# Side-chain swaps in a minibinder against a hemerythrin-like protein

The binder covers a mostly helical surface of a hemerythrin-like domain-containing protein from Dactylosporangium, where alanines and larger aliphatic side chains lie among charged ones.

Target sequence: MFTSSAHLALPAAADLPGLLAGQQQRIEWQFQRTLAAAGEDRHAAFGELAWLIAVHESLEEEIVHPITRHLEPAEHLAEQLLDEERRISDALEDAARVDAAAGLGGTDGLIVLHGMLTAHIRREAREEFPRLRAAVAAGELQDLGDVARAAQARVTAESPARPGVPDAALVIRDVLRPTSHEVSL

Starting binder, 63 residues: DDDDDDDDDDGDLNGLYTPETRARYRALLGAIREAMANGEASSETFSILIDQFLEVYHERLRR

In silico complex, binder last:
Amino acid sequence: MFTSSAHLALPAAADLPGLLAGQQQRIEWQFQRTLAAAGEDRHAAFGELAWLIAVHESLEEEIVHPITRHLEPAEHLAEQLLDEERRISDALEDAARVDAAAGLGGTDGLIVLHGMLTAHIRREAREEFPRLRAAVAAGELQDLGDVARAAQARVTAESPARPGVPDAALVIRDVLRPTSHEVSL
Amino acid sequence: DDDDDDDDDDGDLNGLYTPETRARYRALLGAIREAMANGEASSETFSILIDQFLEVYHERLRR
Repeated sequence: MFTSSAHLALPAAADLPGLLAGQQQRIEWQFQRTLAAAGEDRHAAFGELAWLIAVHESLEEEIVHPITRHLEPAEHLAEQLLDEERRISDALEDAARVDAAAGLGGTDGLIVLHGMLTAHIRREAREEFPRLRAAVAAGELQDLGDVARAAQARVTAESPARPGVPDAALVIRDVLRPTSHEVSL
Repeated sequence: DDDDDDDDDDGDLNGLYTPETRARYRALLGAIREAMANGEASSETFSILIDQFLEVYHERLRR
């Protein structure tokens, strides 16, 4: 049994790529829990999984991919990763809709989502994170890790997860909202 | 080799900062760290600090 997200958030020692890699490990672990669960336990596990994925993608989109896009050799990489994240978000939203309507009785949607996310995460670890470490000083990666931890703490403090199983569609919208003009300025 | 003053401004993205933006970046980062140390992650002030940091950060990377 793994510890809660608050306990997995390492003190200020984790830099930006280290924090993201830790989140990726937690997402993989939560997939296994969701696939192994059934009924109401799966519903609850899926809500937590959706939250973990949405937070991870939001931090990538807000903090990580802007650096990658700025680096000319990686400009196409950032666009490809963003396109993959949109497809993952669509698949996550589809699974959330099925879960809300009738529950995730079968695992087909979860298996598809798992395959998409696993491939995406491996691309980030192989292609994006090494570019960050080559282009950004270690001290700044540490600074950005602190900001990412703070952003995650804000979302966790405001998360509806404590009043029961979060609605994954609302979690996705809340976490990704700062990057779109949907919010009335 | 040239460790003297090239990187004493705490980052290799320094060329993207004006002095004004660098000062704002440092101030916001310090305030975020202090709020985290004080357990203030749920305050509205904390939320505003993060939004302001991200705004400065994105403007720097835009060009």

Every structure and change in binding described here is computed, not measured.

The starting design is the first lead. Its helix 3 runs from target R154, past A150 and V147, to I63 and I67. On binder helix 2, R33 forms salt bridges with target D143 and D146.

## L13→I, L29→D, M36→G, I50→Q

Once these swaps are introduced, the design becomes a far weaker predicted binder. No reliable pose emerges, so the new contacts are unknown. Binder L29 lies against target D143, where an aspartate would probably be repelled. G36 and Q50 may also remove nonpolar cover around target A150.

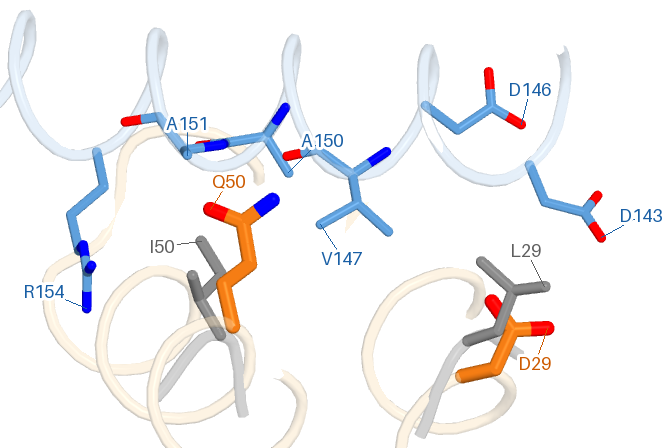
I50→Q and L29→D overlaid on the lead's pose near target D143 and A150, with old side chains gray, new ones orange and target residues blue. Each close-up shows one of several predicted models, with close polar atoms joined by dashes; the discussion ignores those that don't recur across predictions.

## L13→N, Y25→R, L61→Q

Following these swaps, predicted binding is sharply reduced, and the mutant cannot be placed with confidence. In the lead, L13 and Y25 only graze the target, whereas L61 rests on target P66, I67 and H70. Glutamine plausibly suits that largely nonpolar patch poorly.

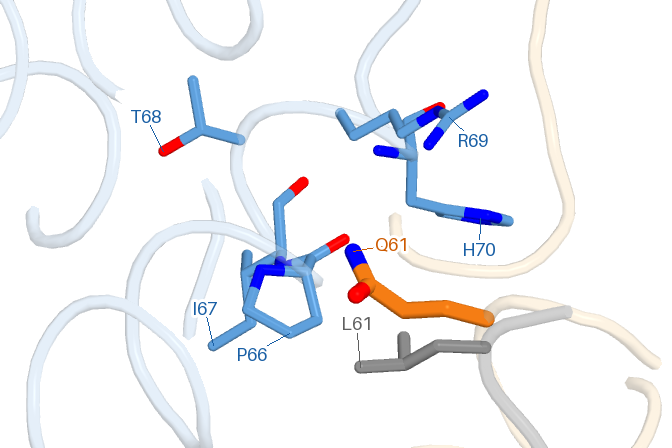
L61→Q overlaid on the lead's pose beside target P66, I67 and H70.

## F46→H, I50→H, D51→E, L61→V

Modelling says this set greatly weakens the interface, leaving no dependable pose. Binder F46 and I50 cover target A150 and R154, while binder D51 pairs with that arginine. Polar histidines may be poor substitutes for this hydrophobic packing.

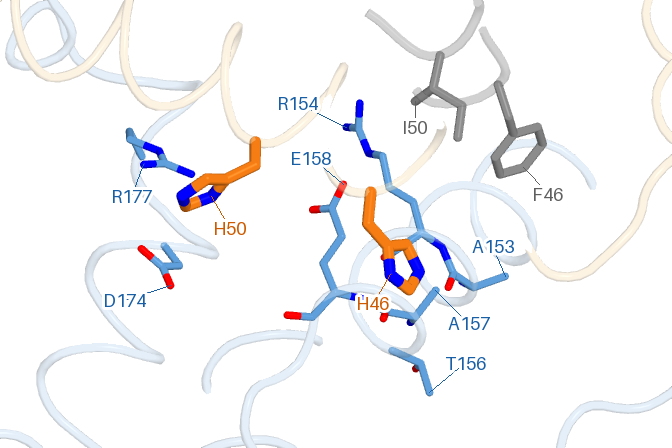
I50→H and F46→H overlaid on the lead's pose near target A153 and R154.

## L29→Y, I32→M, F53→L, Y57→F

Against the target, these swaps make for a far worse predicted binder. The pose shifts, with binder Y29 hydrogen-bonding to target D143 and D146, and binder M32 reaching D146 and V147. On helix 3, however, L53 scarcely reaches target V147, and F57 leaves target I67. These losses may outweigh the added contacts.

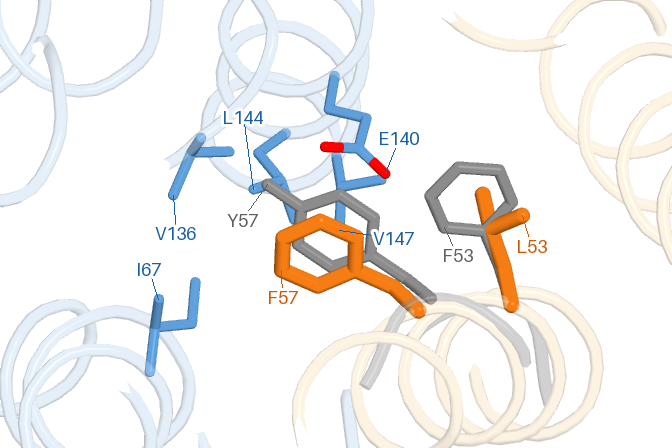
Y57→F and F53→L near target I67, L144 and V147, with the lead overlaid on the new pose.

## G11→N, A41→L, F53→H, H58→K

In silico, this mutant's affinity declines steeply relative to the current lead. Without a trustworthy pose, only the old contacts offer clues: binder F53 sits on target V147, A41 on target A153, and H58 bonds to the backbone of target E62. Placing histidine against valine is one likely cost.

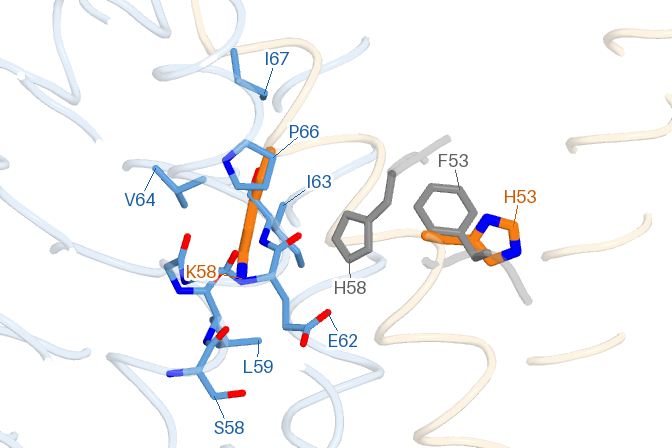
F53→H and H58→K overlaid on the lead's pose near target E62, I63 and I67.

## Y25→H, R33→K, L54→H

Introduced into this binder, the trio is a large setback for predicted binding, and its placement is uncertain. Lysine keeps the charge of binder R33 but may span target D143 and D146 less well. H54 puts a polar ring where leucine meets target I63.

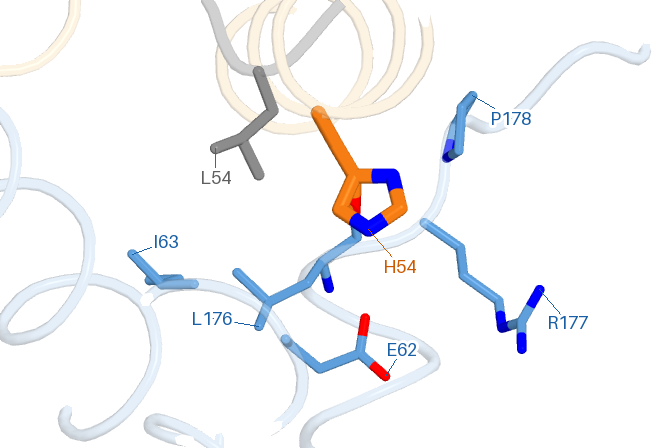
L54→H near target E62, I63 and L176.

## S42→G

Once S42→G is introduced, the design becomes a tighter predicted binder. This loop position just brushes target A157 before and after, but binder S47 gains a hydrogen bond to target E158. Glycine may let the turn into helix 3 settle more comfortably. The mutant becomes the current lead.

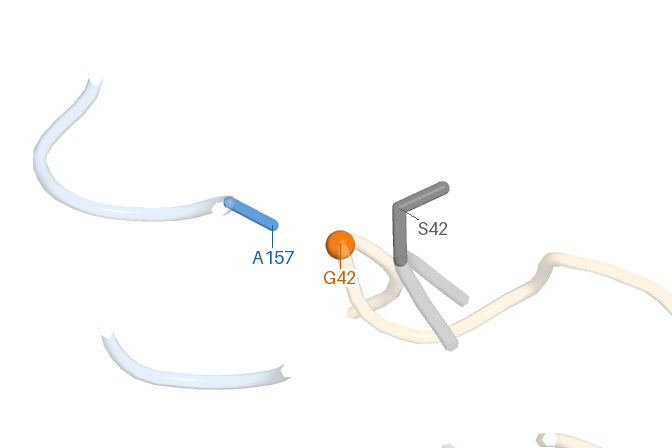
S42→G beside target A157.

## L13→V, I32→V, R33→Y

Following these swaps, computed binding is greatly reduced. Binder Y33 hydrogen-bonds to target D143 and D146, but a neutral ring cannot replace arginine's salt bridges. The shorter V13 loses target V136, and V32 remains marginal. Lost charge pairing is a likely contributor.

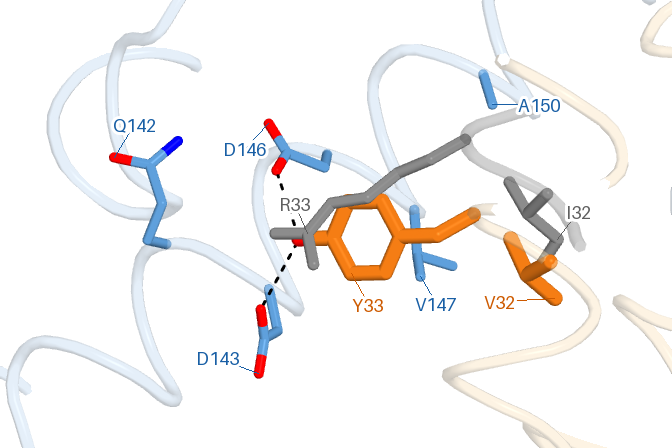
R33→Y and I32→V near target D143, D146 and V147.

## S47→I

Modelling says S47→I weakens the interface. Isoleucine still lies against target R154 but gives up serine's hydrogen bonds to R154 and E158. A new contact between binder D51 and target P178 apparently does not compensate, suggesting that hydrogen bonding matters here.

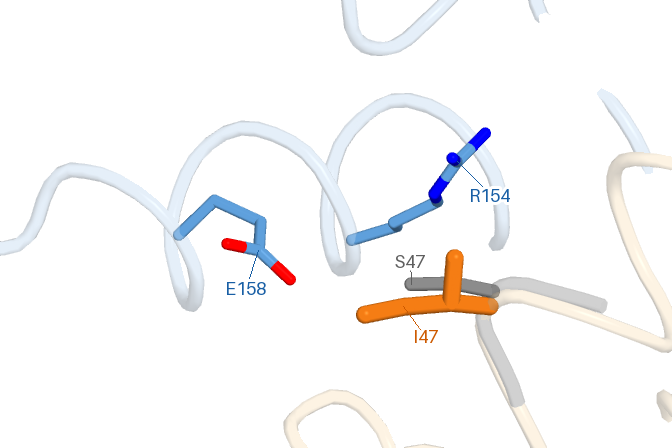
S47→I beside target R154 and E158.

## R33→I, F53→L, L54→N, L61→N

Against the target, this combination makes for a far worse predicted binder, with no credible pose. It removes the binder's positive charge facing target D143 and D146, shrinks the group covering L144 and V147, and offers polar amides to I63 and I67. Any of these could contribute.

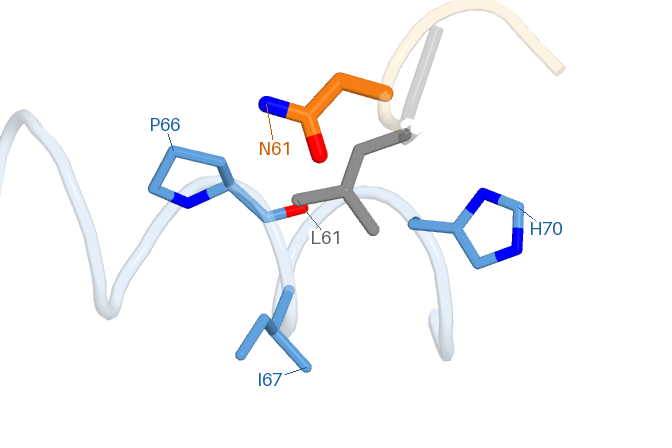
L61→N overlaid on the lead's pose beside target P66, I67 and H70.

## D10→S, Y17→T, F46→Y, F53→M

In silico, this mutant's affinity falls far below the current lead's. Binder S10 and T17 make no lasting contact, and Y46 adds a hydrogen bond to the backbone of target A150. Binder M53 keeps target V147 but loses L144, while binder M36 leaves target A153. Thinner packing may cost more than the new bond returns.

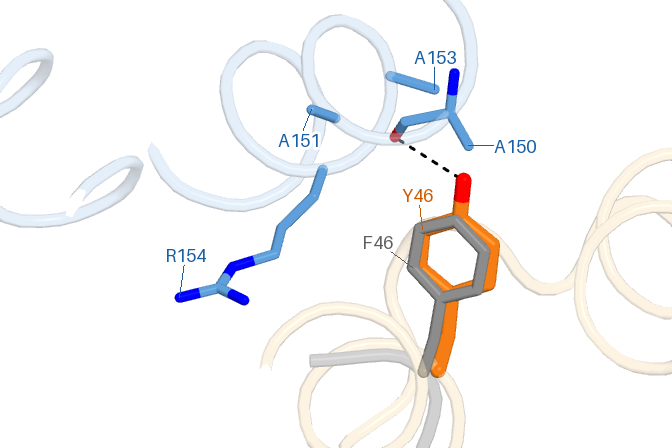
F46→Y near target A150 and R154.

## D12→L, F46→L, I50→L, R62→F

Introduced together, these swaps are an improvement for predicted binding. Binder L12 trades target A135 for L71, and the backbones of binder residues 12 to 14 now hydrogen-bond to target E140. Removing an aspartate plausibly lets helix 1 approach that acid.

Binder L46 keeps only target R154, but L50 extends to target A151 and L176, and F62 finds target P66. The salt bridge from binder D51 to target R154 is lost, as is the bond from binder S47 to target E158. No swap can be credited alone, and all four pass into the current lead.

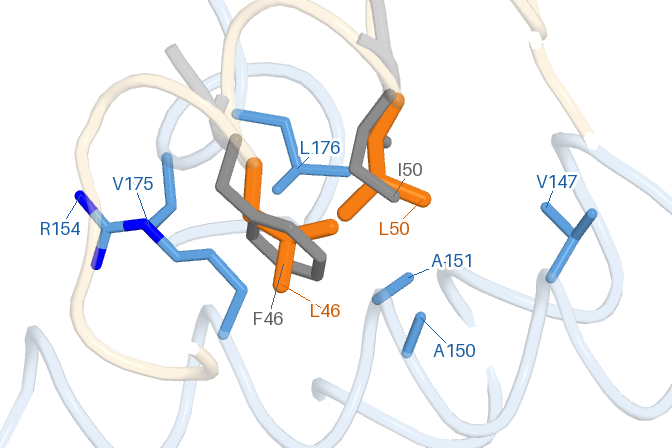
I50→L and F46→L near target A150, A151, R154 and L176.

## G11→V, E44→Y, L46→R, S47→D

Once these swaps are made, the design becomes a much weaker predicted binder. Binder D47 loses serine's hydrogen bond to target R154 and sits near target E158, while R46 brings charge against target A150 and A153. Both look unfavorable. V11 and Y44 contribute little contact, and in the shifted pose binder L13 and N14 lose their bonds to target E140.

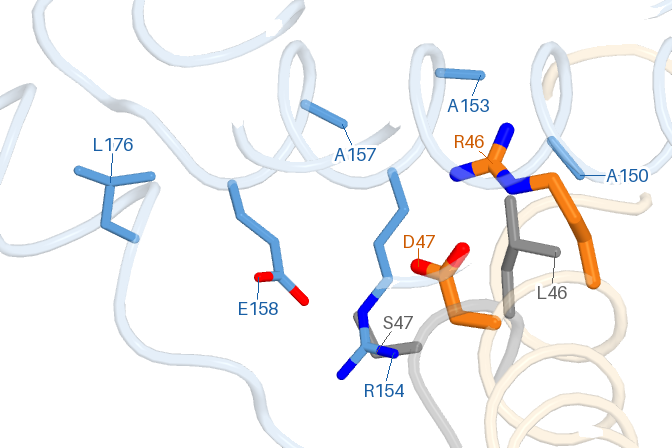
L46→R and S47→D near target A150, A153, R154 and E158.

## Y25→F, S47→R, E55→R

Following these swaps, predicted binding is enhanced. Binder R47 stretches along target R154, L176 and P178 and hydrogen-bonds to the L176 backbone. Binder R55, unlike the glutamate, engages the target, lying on R177 and bonding to S180. Both arginines sit near positive charges, so their reach and hydrogen bonding seem to offset repulsion.

Binder F25 makes no steady contact, F62 exchanges target P66 for a backbone bond to R69, and binder R63 gains a salt bridge with target E62. All three swaps join the current lead.

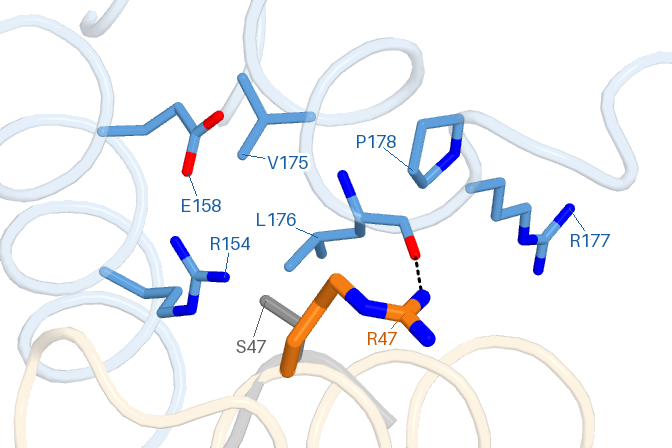
S47→R near target R154, L176 and P178.

## G11→D, L12→W, R47→D, L54→W

Modelling says these swaps severely weaken the interface. Binder D47 forms a salt bridge with target R154 but abandons L176 and P178, and binder D11 has no stable partner. The tryptophans add target I67 and V147, yet binder L13, N14 and L50 each lose a contact, perhaps because the bulky rings disturb the fit.

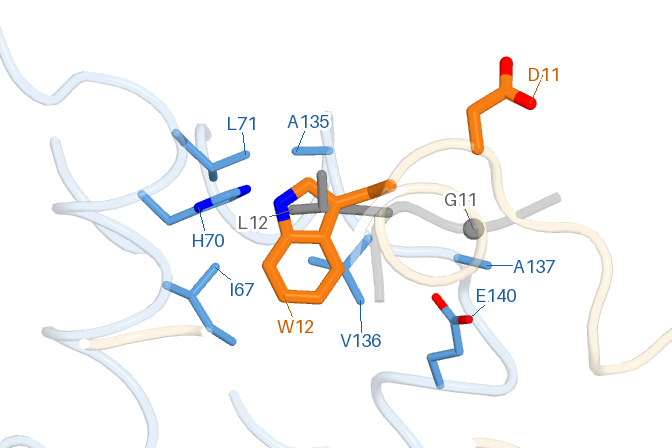
L12→W and G11→D near target H70, L71, V136 and E140.

## D9→E, A41→R, L54→N, L61→Y

Against the target, this set makes for a worse predicted binder. Binder E9 and R41 change little. N54 leaves target I63 to bond with the L176 backbone, which binder R47 releases. Y61 loses target P66 and I67 and merely skims H70. The leucines probably fit these nonpolar spots better.

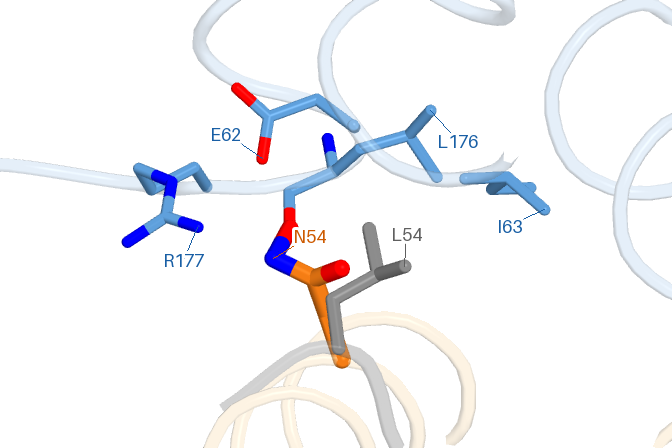
L54→N near target I63 and L176.

## The resulting design

The best design carries D12→L, Y25→F, S42→G, F46→L, S47→R, I50→L, E55→R and R62→F. It is predicted to bind far better than the start, with a confidently modelled interface.

Final sequence: DDDDDDDDDDGLLNGLYTPETRARFRALLGAIREAMANGEAGSETLRILLDQFLRVYHERLFR

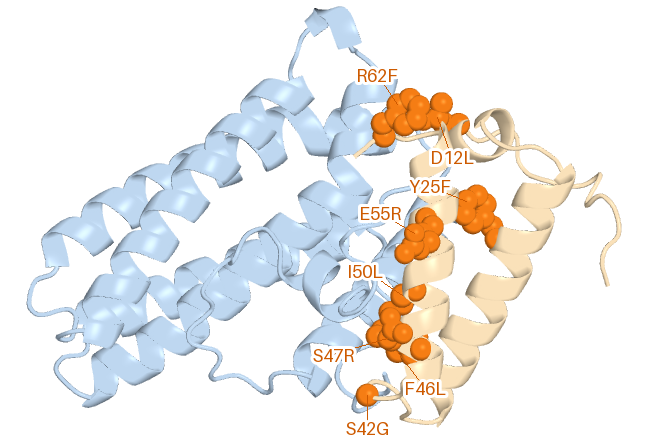
The final complex, with the target pale blue, the binder pale orange and side chains that differ from the start as orange spheres.

## What this target wants

The predictions favor a hydrophobic stripe along helix 3 and its tail: binder L50 on target A150, A151 and L176, F53 on target L144 and V147, and L54, Y57 and L61 across target I63 to H70. Around it, they favor binder R33 facing the paired target aspartates, leucine at 12 with nearby backbone bonded to target E140, glycine at 42, and long hydrogen-bond donors at 47 and 55 reaching target L176 to S180.

They disfavor polar replacements in the stripe, loss of binder F53 or R33, and isoleucine or aspartate at binder position 47. Only S42→G and S47→I are tested alone, so the other preferences are inferences from combined swaps.